The target is a lipocalin-like protein from Larkinella.

Target sequence: MKKVLLFLFVLIAFAACKKDNNDPQPDEKPVATPAEKVAGTYKLSSFHFIEGANEVELPTLPLVEGGKTVASGTAKMTKKSDGKVGLDLSLFIEGEGNVSLLEDQVIEVREVGSNFGLYVDGQRIGDADGGFIIFNISEKDPDTGEELKLAFNAKK

Starting nanobody, numbered sequentially along the chain: QVQLQESGGGLVQAGGSLRLSCATSTHISNLQGLAWFRQAPGKEREFVAVLKWLWDTPDYANSVKNRFTISRDNAKNTVYLQMNSLKPEDTAVYYCAALKNILSFRRGSSYKNWGQGTQVTVSS

Folding the sequences together gives this model.
Amino acid sequence: MKKVLLFLFVLIAFAACKKDNNDPQPDEKPVATPAEKVAGTYKLSSFHFIEGANEVELPTLPLVEGGKTVASGTAKMTKKSDGKVGLDLSLFIEGEGNVSLLEDQVIEVREVGSNFGLYVDGQRIGDADGGFIIFNISEKDPDTGEELKLAFNAKK
Amino acid sequence: QVQLQESGGGLVQAGGSLRLSCATSTHISNLQGLAWFRQAPGKEREFVAVLKWLWDTPDYANSVKNRFTISRDNAKNTVYLQMNSLKPEDTAVYYCAALKNILSFRRGSSYKNWGQGTQVTVSS
């Protein structure tokens, strides 16, 4: 975490290295929370969805044919609390229109080194740095063994 | 926004059949899917069936598989739950709800716009 330590040294280097009577009040300089750093609207650069035998794979997005966007996607992360965001995930597909896949899906955001881990129900399902998202969750139905996978990469 | 209204509940003898309806206030093509959940007295609400729009894919709880069938009629903005070979254990209030998160479709937290419910009572 050298960047964070250097940032902290820059912030306090002009104020002094030791306690004094003029220490700034806590919270005078707001520090962006993990949720605030990850929040924003991201454009999908890839998408992969599997449900049993059915599959949609879009290895590159947006998909453009003849100068016209025929497929694209959006991931919007909205702060819910300091360590949580709601994820709205949608695709645009020519002929189908807009398809919403997730609406306010709660994602826990935790610092991991210089980046952020993304968690659902305590399981790490992705990574983010505030400028890009890697998201990949997959499950198997415990009764049928059928695969359910939702994966995307996205950037601002 | 989306309003869901269940109907078709009632009293039926074991082995009988009943069809529930869930009517929507909007075109059902604007949704990701519709599901039925049920809650018996003193028990937690449990998943029964979902119809997901992307591939028109039904999924069922094991306890109702092969006895219940979920279907839709787009012209009527309605989803149906055909319940056959009913058992006393099927007695519950049945709720419909709109799917909002496709990954955890068996969890109630992946649903919104819950209806008011319709009572199904199966006598032995």

All structures and binding effects described here come from computation rather than experiment.

## Step 1: I102F and K112R

With I102F and K112R in place, both in CDR3, the binder is predicted to bind the target far worse. I102 lies against target F49 and L101 and shares a backbone hydrogen bond with L101, whereas F102 keeps only the F49 contact. R112 preserves the salt bridge to target E103. Suspicion therefore falls on the bulky ring at 102, although neither mutation is tested alone.

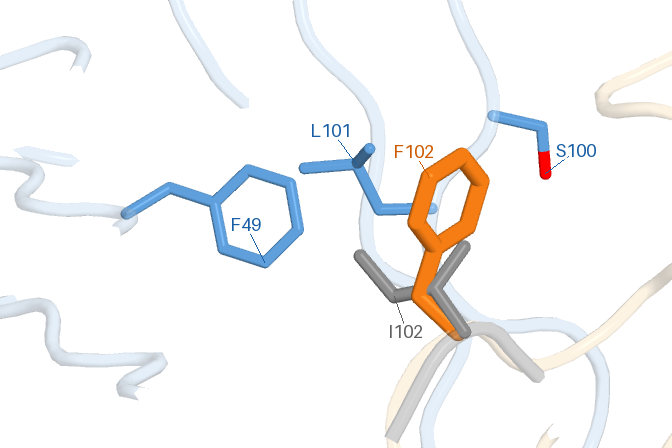
I102F beside target F49, S100 and L101, with the old side chain in gray, the new one in orange and target residues in blue. Here and below, any dashes link polar atoms that lie close in one sampled model; a bond that most other predictions lack is treated as absent in the text.

## Step 2: N101Q and L103N

Applied to the starting binder, N101Q and L103N are predicted to be highly detrimental. In CDR3, N101 hydrogen-bonds to the backbone of target E103, while L103 rests on a hydrophobic patch of target L102, F135, I137, L148 and L150. The variant cannot be placed reliably, so its contacts are unknown, but a polar amide probably suits that patch poorly.

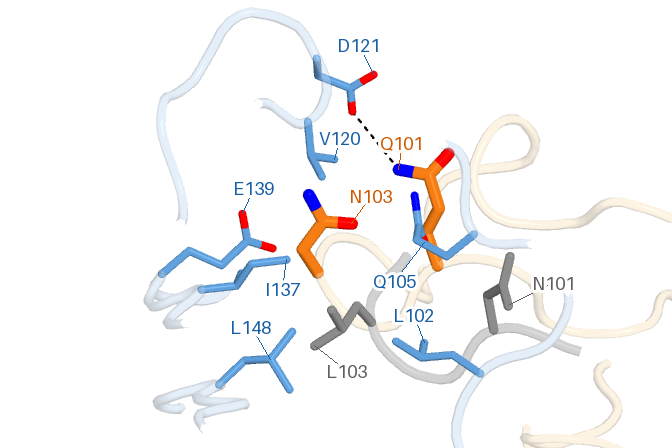
N101Q and L103N near target L102, Q105, I137 and L148.

## Step 3: Q32S and K100Y

In the model, Q32S in CDR1 and K100Y in CDR3 appear to compromise binding severely. S32 keeps the hydrogen bond to the backbone of target S100 but no longer packs against that residue, and Y100 meets target E103 much as the lysine does. Elsewhere, binder N62 and N101 lose their hydrogen bonds to target D143 and E103, respectively, suggesting a disturbance beyond the mutated sites.

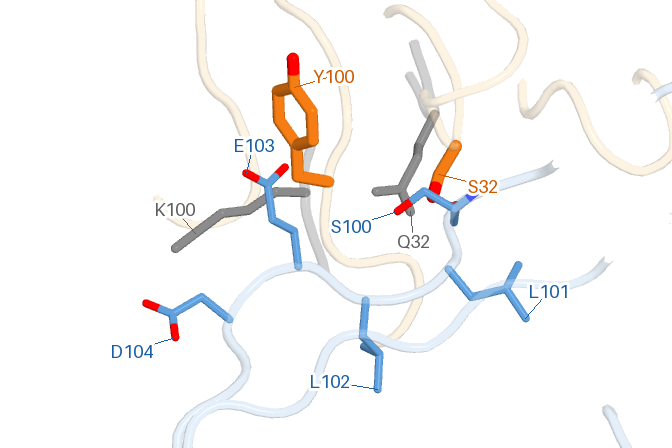
Q32S and K100Y along target residues S100 to D104.

## Step 4: W55N and I102V

The binder bearing W55N and I102V is expected to engage the target less tightly than the starting design does. In CDR2, the broad ring of W55 covers target F49, E51, N54, E55 and V56, whereas asparagine only touches N54 and hydrogen-bonds to E51. V102 keeps its backbone bond to target L101 but also loses F49.

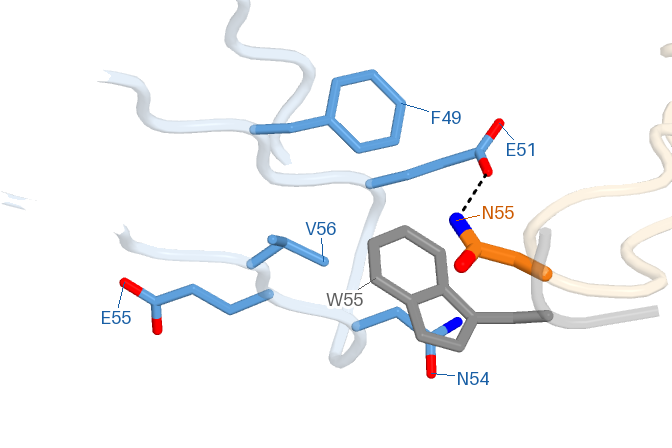
W55N beside target F49, E51, N54, E55 and V56.

## Step 5: L54G

As a result of L54G, predicted affinity decreases sharply. This CDR2 leucine leans on target F49, and without it the model finds no dependable binding arrangement. Glycine removes a hydrophobic contact and makes the backbone more flexible, and either effect could account for the loss.

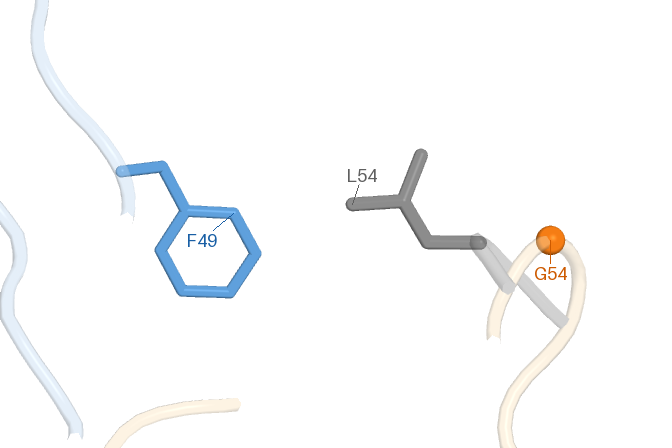
L54G beside target F49, with the variant laid onto the earlier design's pose.

## Step 6: I102V

With I102V alone in place, the binder is predicted to bind better, and this variant becomes the best design so far. Valine, one carbon smaller but still β-branched, retains the contacts with target F49 and L101, including the backbone bond. Binder T57 gains a hydrogen bond to target E51, while binder N101 stops packing against target Q105. A compact side chain may let the loops settle more favorably. The result also points to W55N as the liability in step 4.

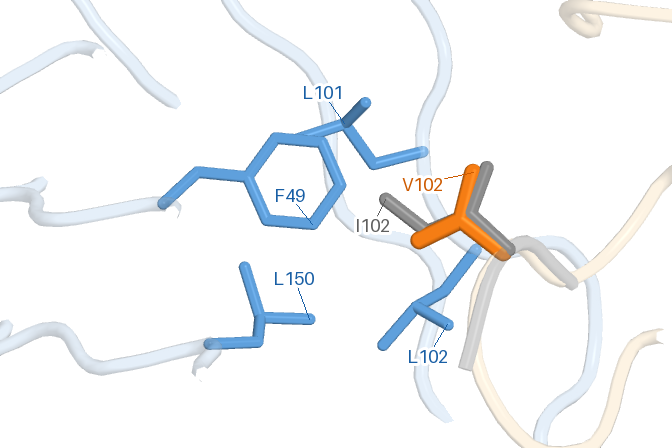
I102V among target F49, L101, L102 and L150.

## Step 7: L103I and R107K

Added to I102V, the CDR3 mutations L103I and R107K are predicted to be beneficial, and both are carried forward. I103 stays on target L102, I137 and L150 and exchanges L148 for Q105, while K107 maintains the salt bridge to target D121. Binder N101 now packs against target Q105 and hydrogen-bonds to it. The pair seems to refine shape while conserving chemistry, though neither mutation can be credited separately.

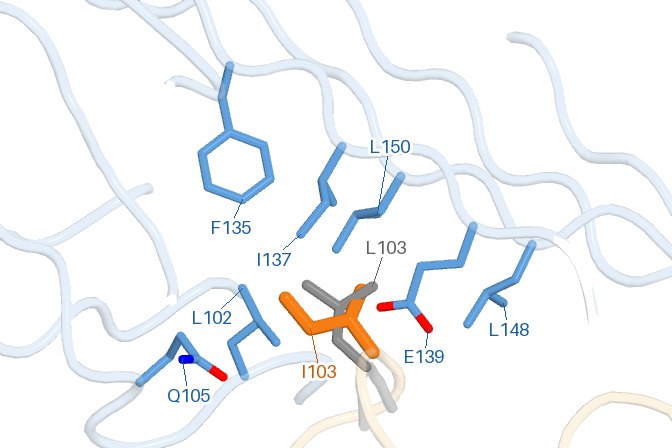
L103I among target L102, Q105, I137, L148 and L150.

## Step 8: I103N and S104V

By computation, I103N and S104V appear to weaken binding greatly. N103 leaves the hydrophobic patch and only grazes target L148, while V104, replacing a peripheral serine, takes over target I137 and L150. The binder shifts and forms some new contacts, but its K100 loses the backbone pairing with target E103. Moving the hydrophobic side chain one position along seems a poor substitute for keeping it at 103.

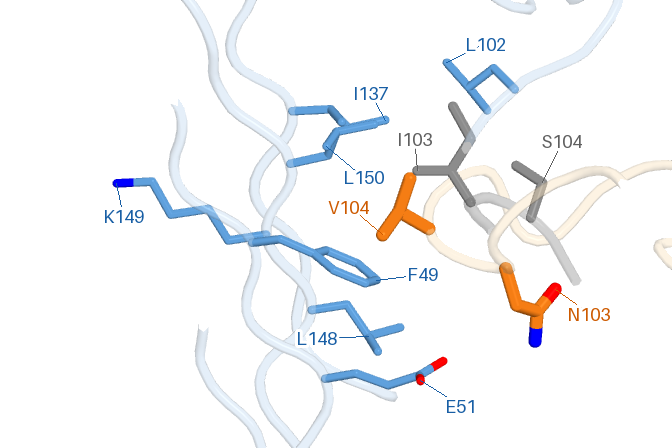
I103N and S104V near target L102, I137, L148 and L150.

## Step 9: S104G

The binder bearing S104G is predicted to engage the target about as tightly as the best design so far, and the mutation is not kept. S104 merely brushes target E139 and L148, and glycine makes no lasting contact. Binder F105 also loses its contact with target L148, so this edge of the interface seems to contribute little.

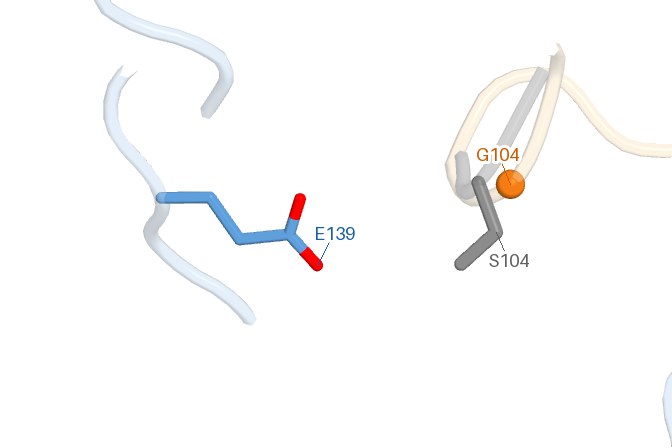
S104G beside target E139.

## Step 10: W55V and F105L

As a result of W55V and F105L, modelled affinity decreases. Of the five target residues under the tryptophan, valine reaches only N54, whereas L105 in CDR3 still meets target L148. Binder Q32 and T57 also lose their hydrogen bonds to the target. Reduced coverage at 55 is the likelier cause, in keeping with step 4.

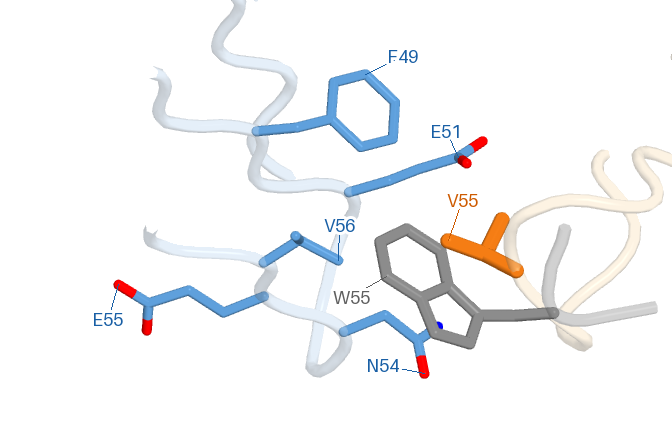
W55V beside target F49, E51, N54, E55 and V56.

## Step 11: K52H

With K52H in place in CDR2, the binder is expected to bind far worse. K52 packs against target E51 and forms a salt bridge with it, but the shorter, mostly neutral histidine scarcely reaches E51 or F49. Binder W55 replaces T57 as a hydrogen-bond partner of E51, and the acidic binder residue D59 now lies near that glutamate. The lysine probably both attracts E51 and offsets repulsion between the two acids.

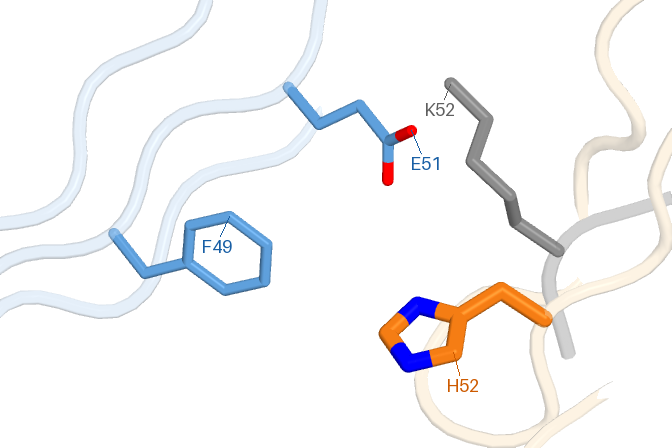
K52H beside target F49 and E51.

## Step 12: I103F and S104P

Applied together, I103F and S104P are predicted to be detrimental. F103 keeps target I137 but trades L102, Q105 and L150 for E139 and L148, and P104 loses the serine's faint contacts. Binder Q32, T57 and K100 each lose a hydrogen bond to the target. The ring may fit the patch badly, or proline may distort the loop.

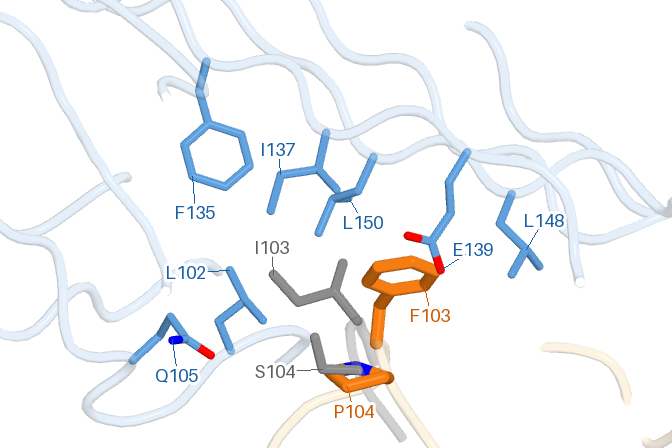
I103F and S104P near target L102, I137, E139, L148 and L150.

## Step 13: N30F and N101H

In the prediction, N30F and N101H appear to impair binding severely. N30 in CDR1 only skims target N98 and S100, but N101 packs against target L102 and Q105 and hydrogen-bonds to Q105 and the E103 backbone. No trustworthy placement emerges for the variant. Position 101 has more to lose, though an effect of the large ring at 30 cannot be excluded.

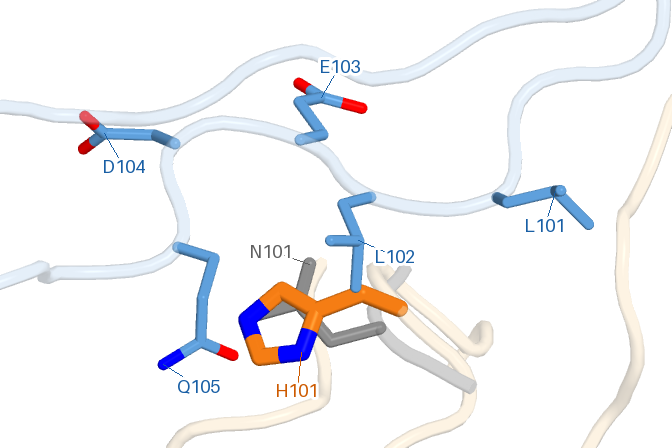
N101H along target residues L101 to Q105, with the variant laid onto the earlier design's pose.

## Step 14: W55Y and N101S

The binder bearing W55Y and N101S is modelled as engaging the target far less tightly than the best design so far. Tyrosine keeps target E51 and N54 but gives up F49, E55 and V56. Serine preserves both of the asparagine's hydrogen bonds, yet no longer packs against target Q105. Both replacements cover less surface, which may explain the cost of such conservative changes.

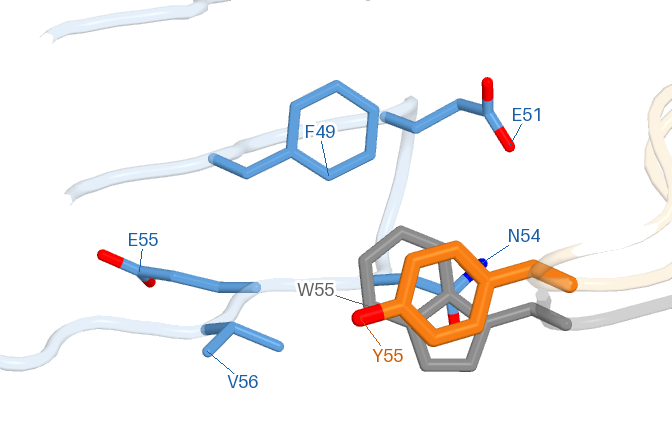
W55Y beside target F49, E51, N54, E55 and V56.

## Step 15: K52R and N101Y

As a result of K52R and N101Y, computed affinity falls steeply. The complex is too uncertain to show whether the salt bridge from 52 to target E51, or the hydrogen bonds from 101 to target E103 and Q105, survive. Arginine conserves the charge, whereas tyrosine is much larger than asparagine, so crowding at 101 is a reasonable but unproven explanation.

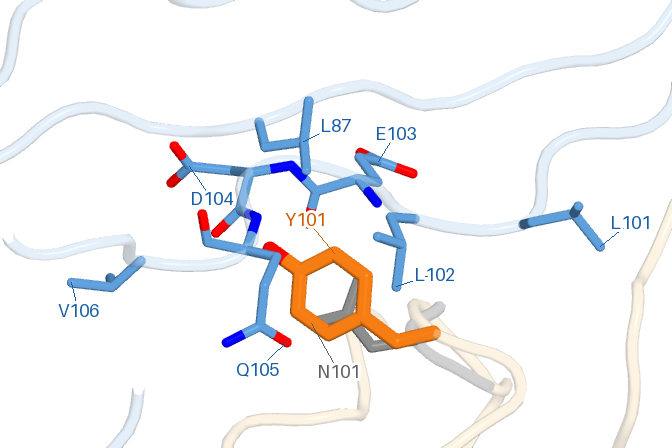
N101Y near target L102, E103 and Q105, with the variant laid onto the earlier design's pose.

## Step 16: W53L and P58T

With W53L and P58T in place, the binder is predicted to bind better, and both mutations join the best design so far. Neither CDR2 position makes a persistent contact with the target before or after the change, so the contacts do not explain the gain. An indirect effect on loop conformation is possible.

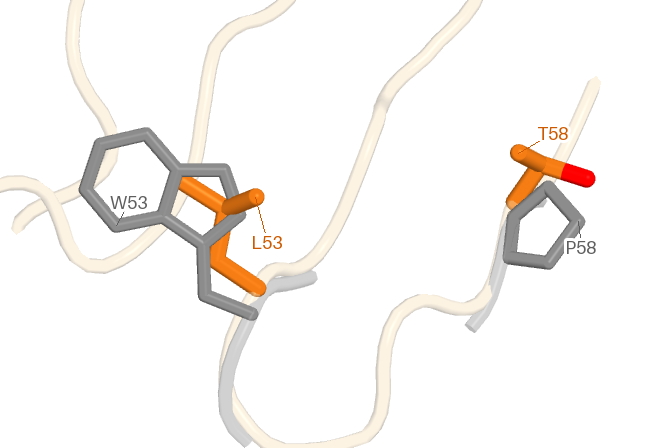
W53L and P58T, with no target residue close enough to be drawn.

## Step 17: S104G and K112G

Applied to this updated binder, S104G and K112G are predicted to be unfavorable. Position 104 remains marginal, just brushing target E139, while glycine at 112 abolishes the salt bridge to target E103. Because S104G alone is about neutral in step 9, albeit in an earlier design, K112G probably accounts for the decline.

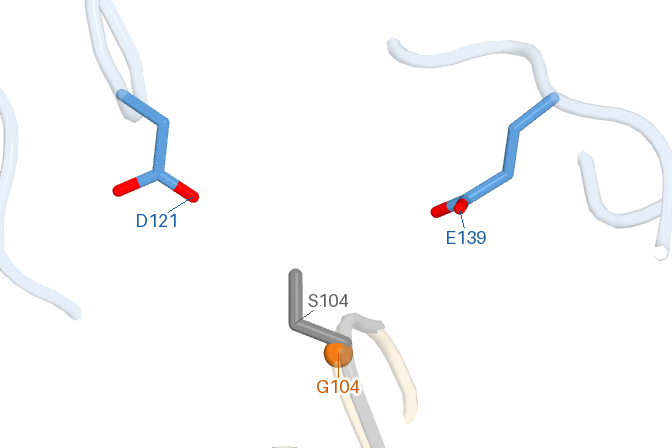
S104G near target D121 and E139.

## Step 18: K100S and N101L

In the model, K100S and N101L appear to compromise binding heavily. Binder K100 and N101 both hydrogen-bond to the backbone of target E103, and N101 also bonds to target Q105. The variant has no reliable bound structure. Leucine is close to asparagine in size but cannot form side-chain hydrogen bonds, which may matter alongside the loss of the lysine.

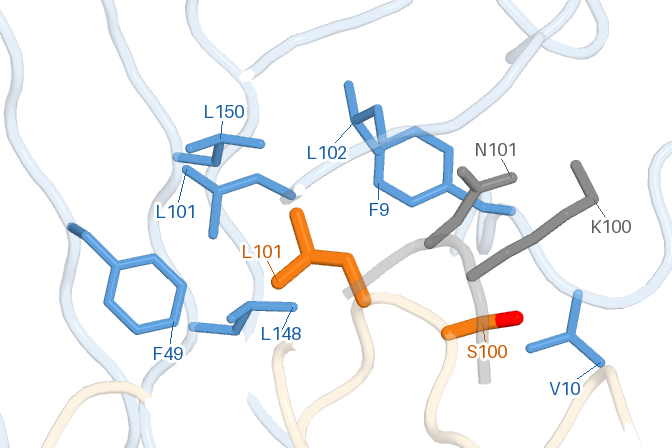
K100S and N101L with target F49, L101, L102, L148 and L150.

## The resulting design and the target's preferences

The best design overall is that of step 16, which carries W53L, P58T, I102V, L103I and R107K. It is predicted to bind far better than the starting nanobody, and its interface is modelled with confidence.

Final sequence: QVQLQESGGGLVQAGGSLRLSCATSTHISNLQGLAWFRQAPGKEREFVAVLKLLWDTTDYANSVKNRFTISRDNAKNTVYLQMNSLKPEDTAVYYCAALKNVISFRKGSSYKNWGQGTQVTVSS

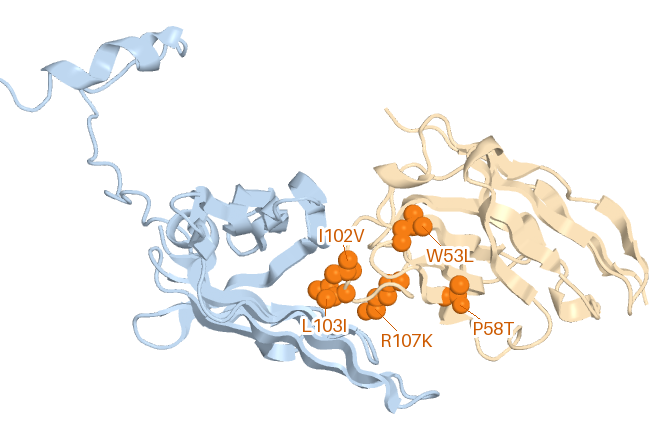
The final complex, with the target in pale blue, the binder in pale orange and the side chains that differ from the start as orange spheres.

The predictions favor a CDR3 whose backbone pairs with target L101 and E103 through binder positions 102 and 100. Valine is preferred to isoleucine at 102, and a branched aliphatic residue at 103 suits the patch around target L102, I137 and L150. Asparagine at 101 supplies both packing and hydrogen bonds. Every variant replacing it fares far worse, although each carries a second mutation.

In CDR2, the predictions favor leucine at 54 against target F49 and tryptophan at 55 across the neighboring strand residues. The target's acidic side chains call for positive partners, with binder K52 facing E51, R106 facing D141, K107 facing D121 and K112 facing E103. Of these, K52 has the most direct support. Binder positions 53, 58 and 104 make little contact and offer some room for variation.

The changes to avoid, on the same computed evidence, are removing the charge at 52 or the side chain at 54 and, judging from paired mutations, shrinking 55, losing the charge at 112, making 103 polar or placing aromatic rings at 100 to 103.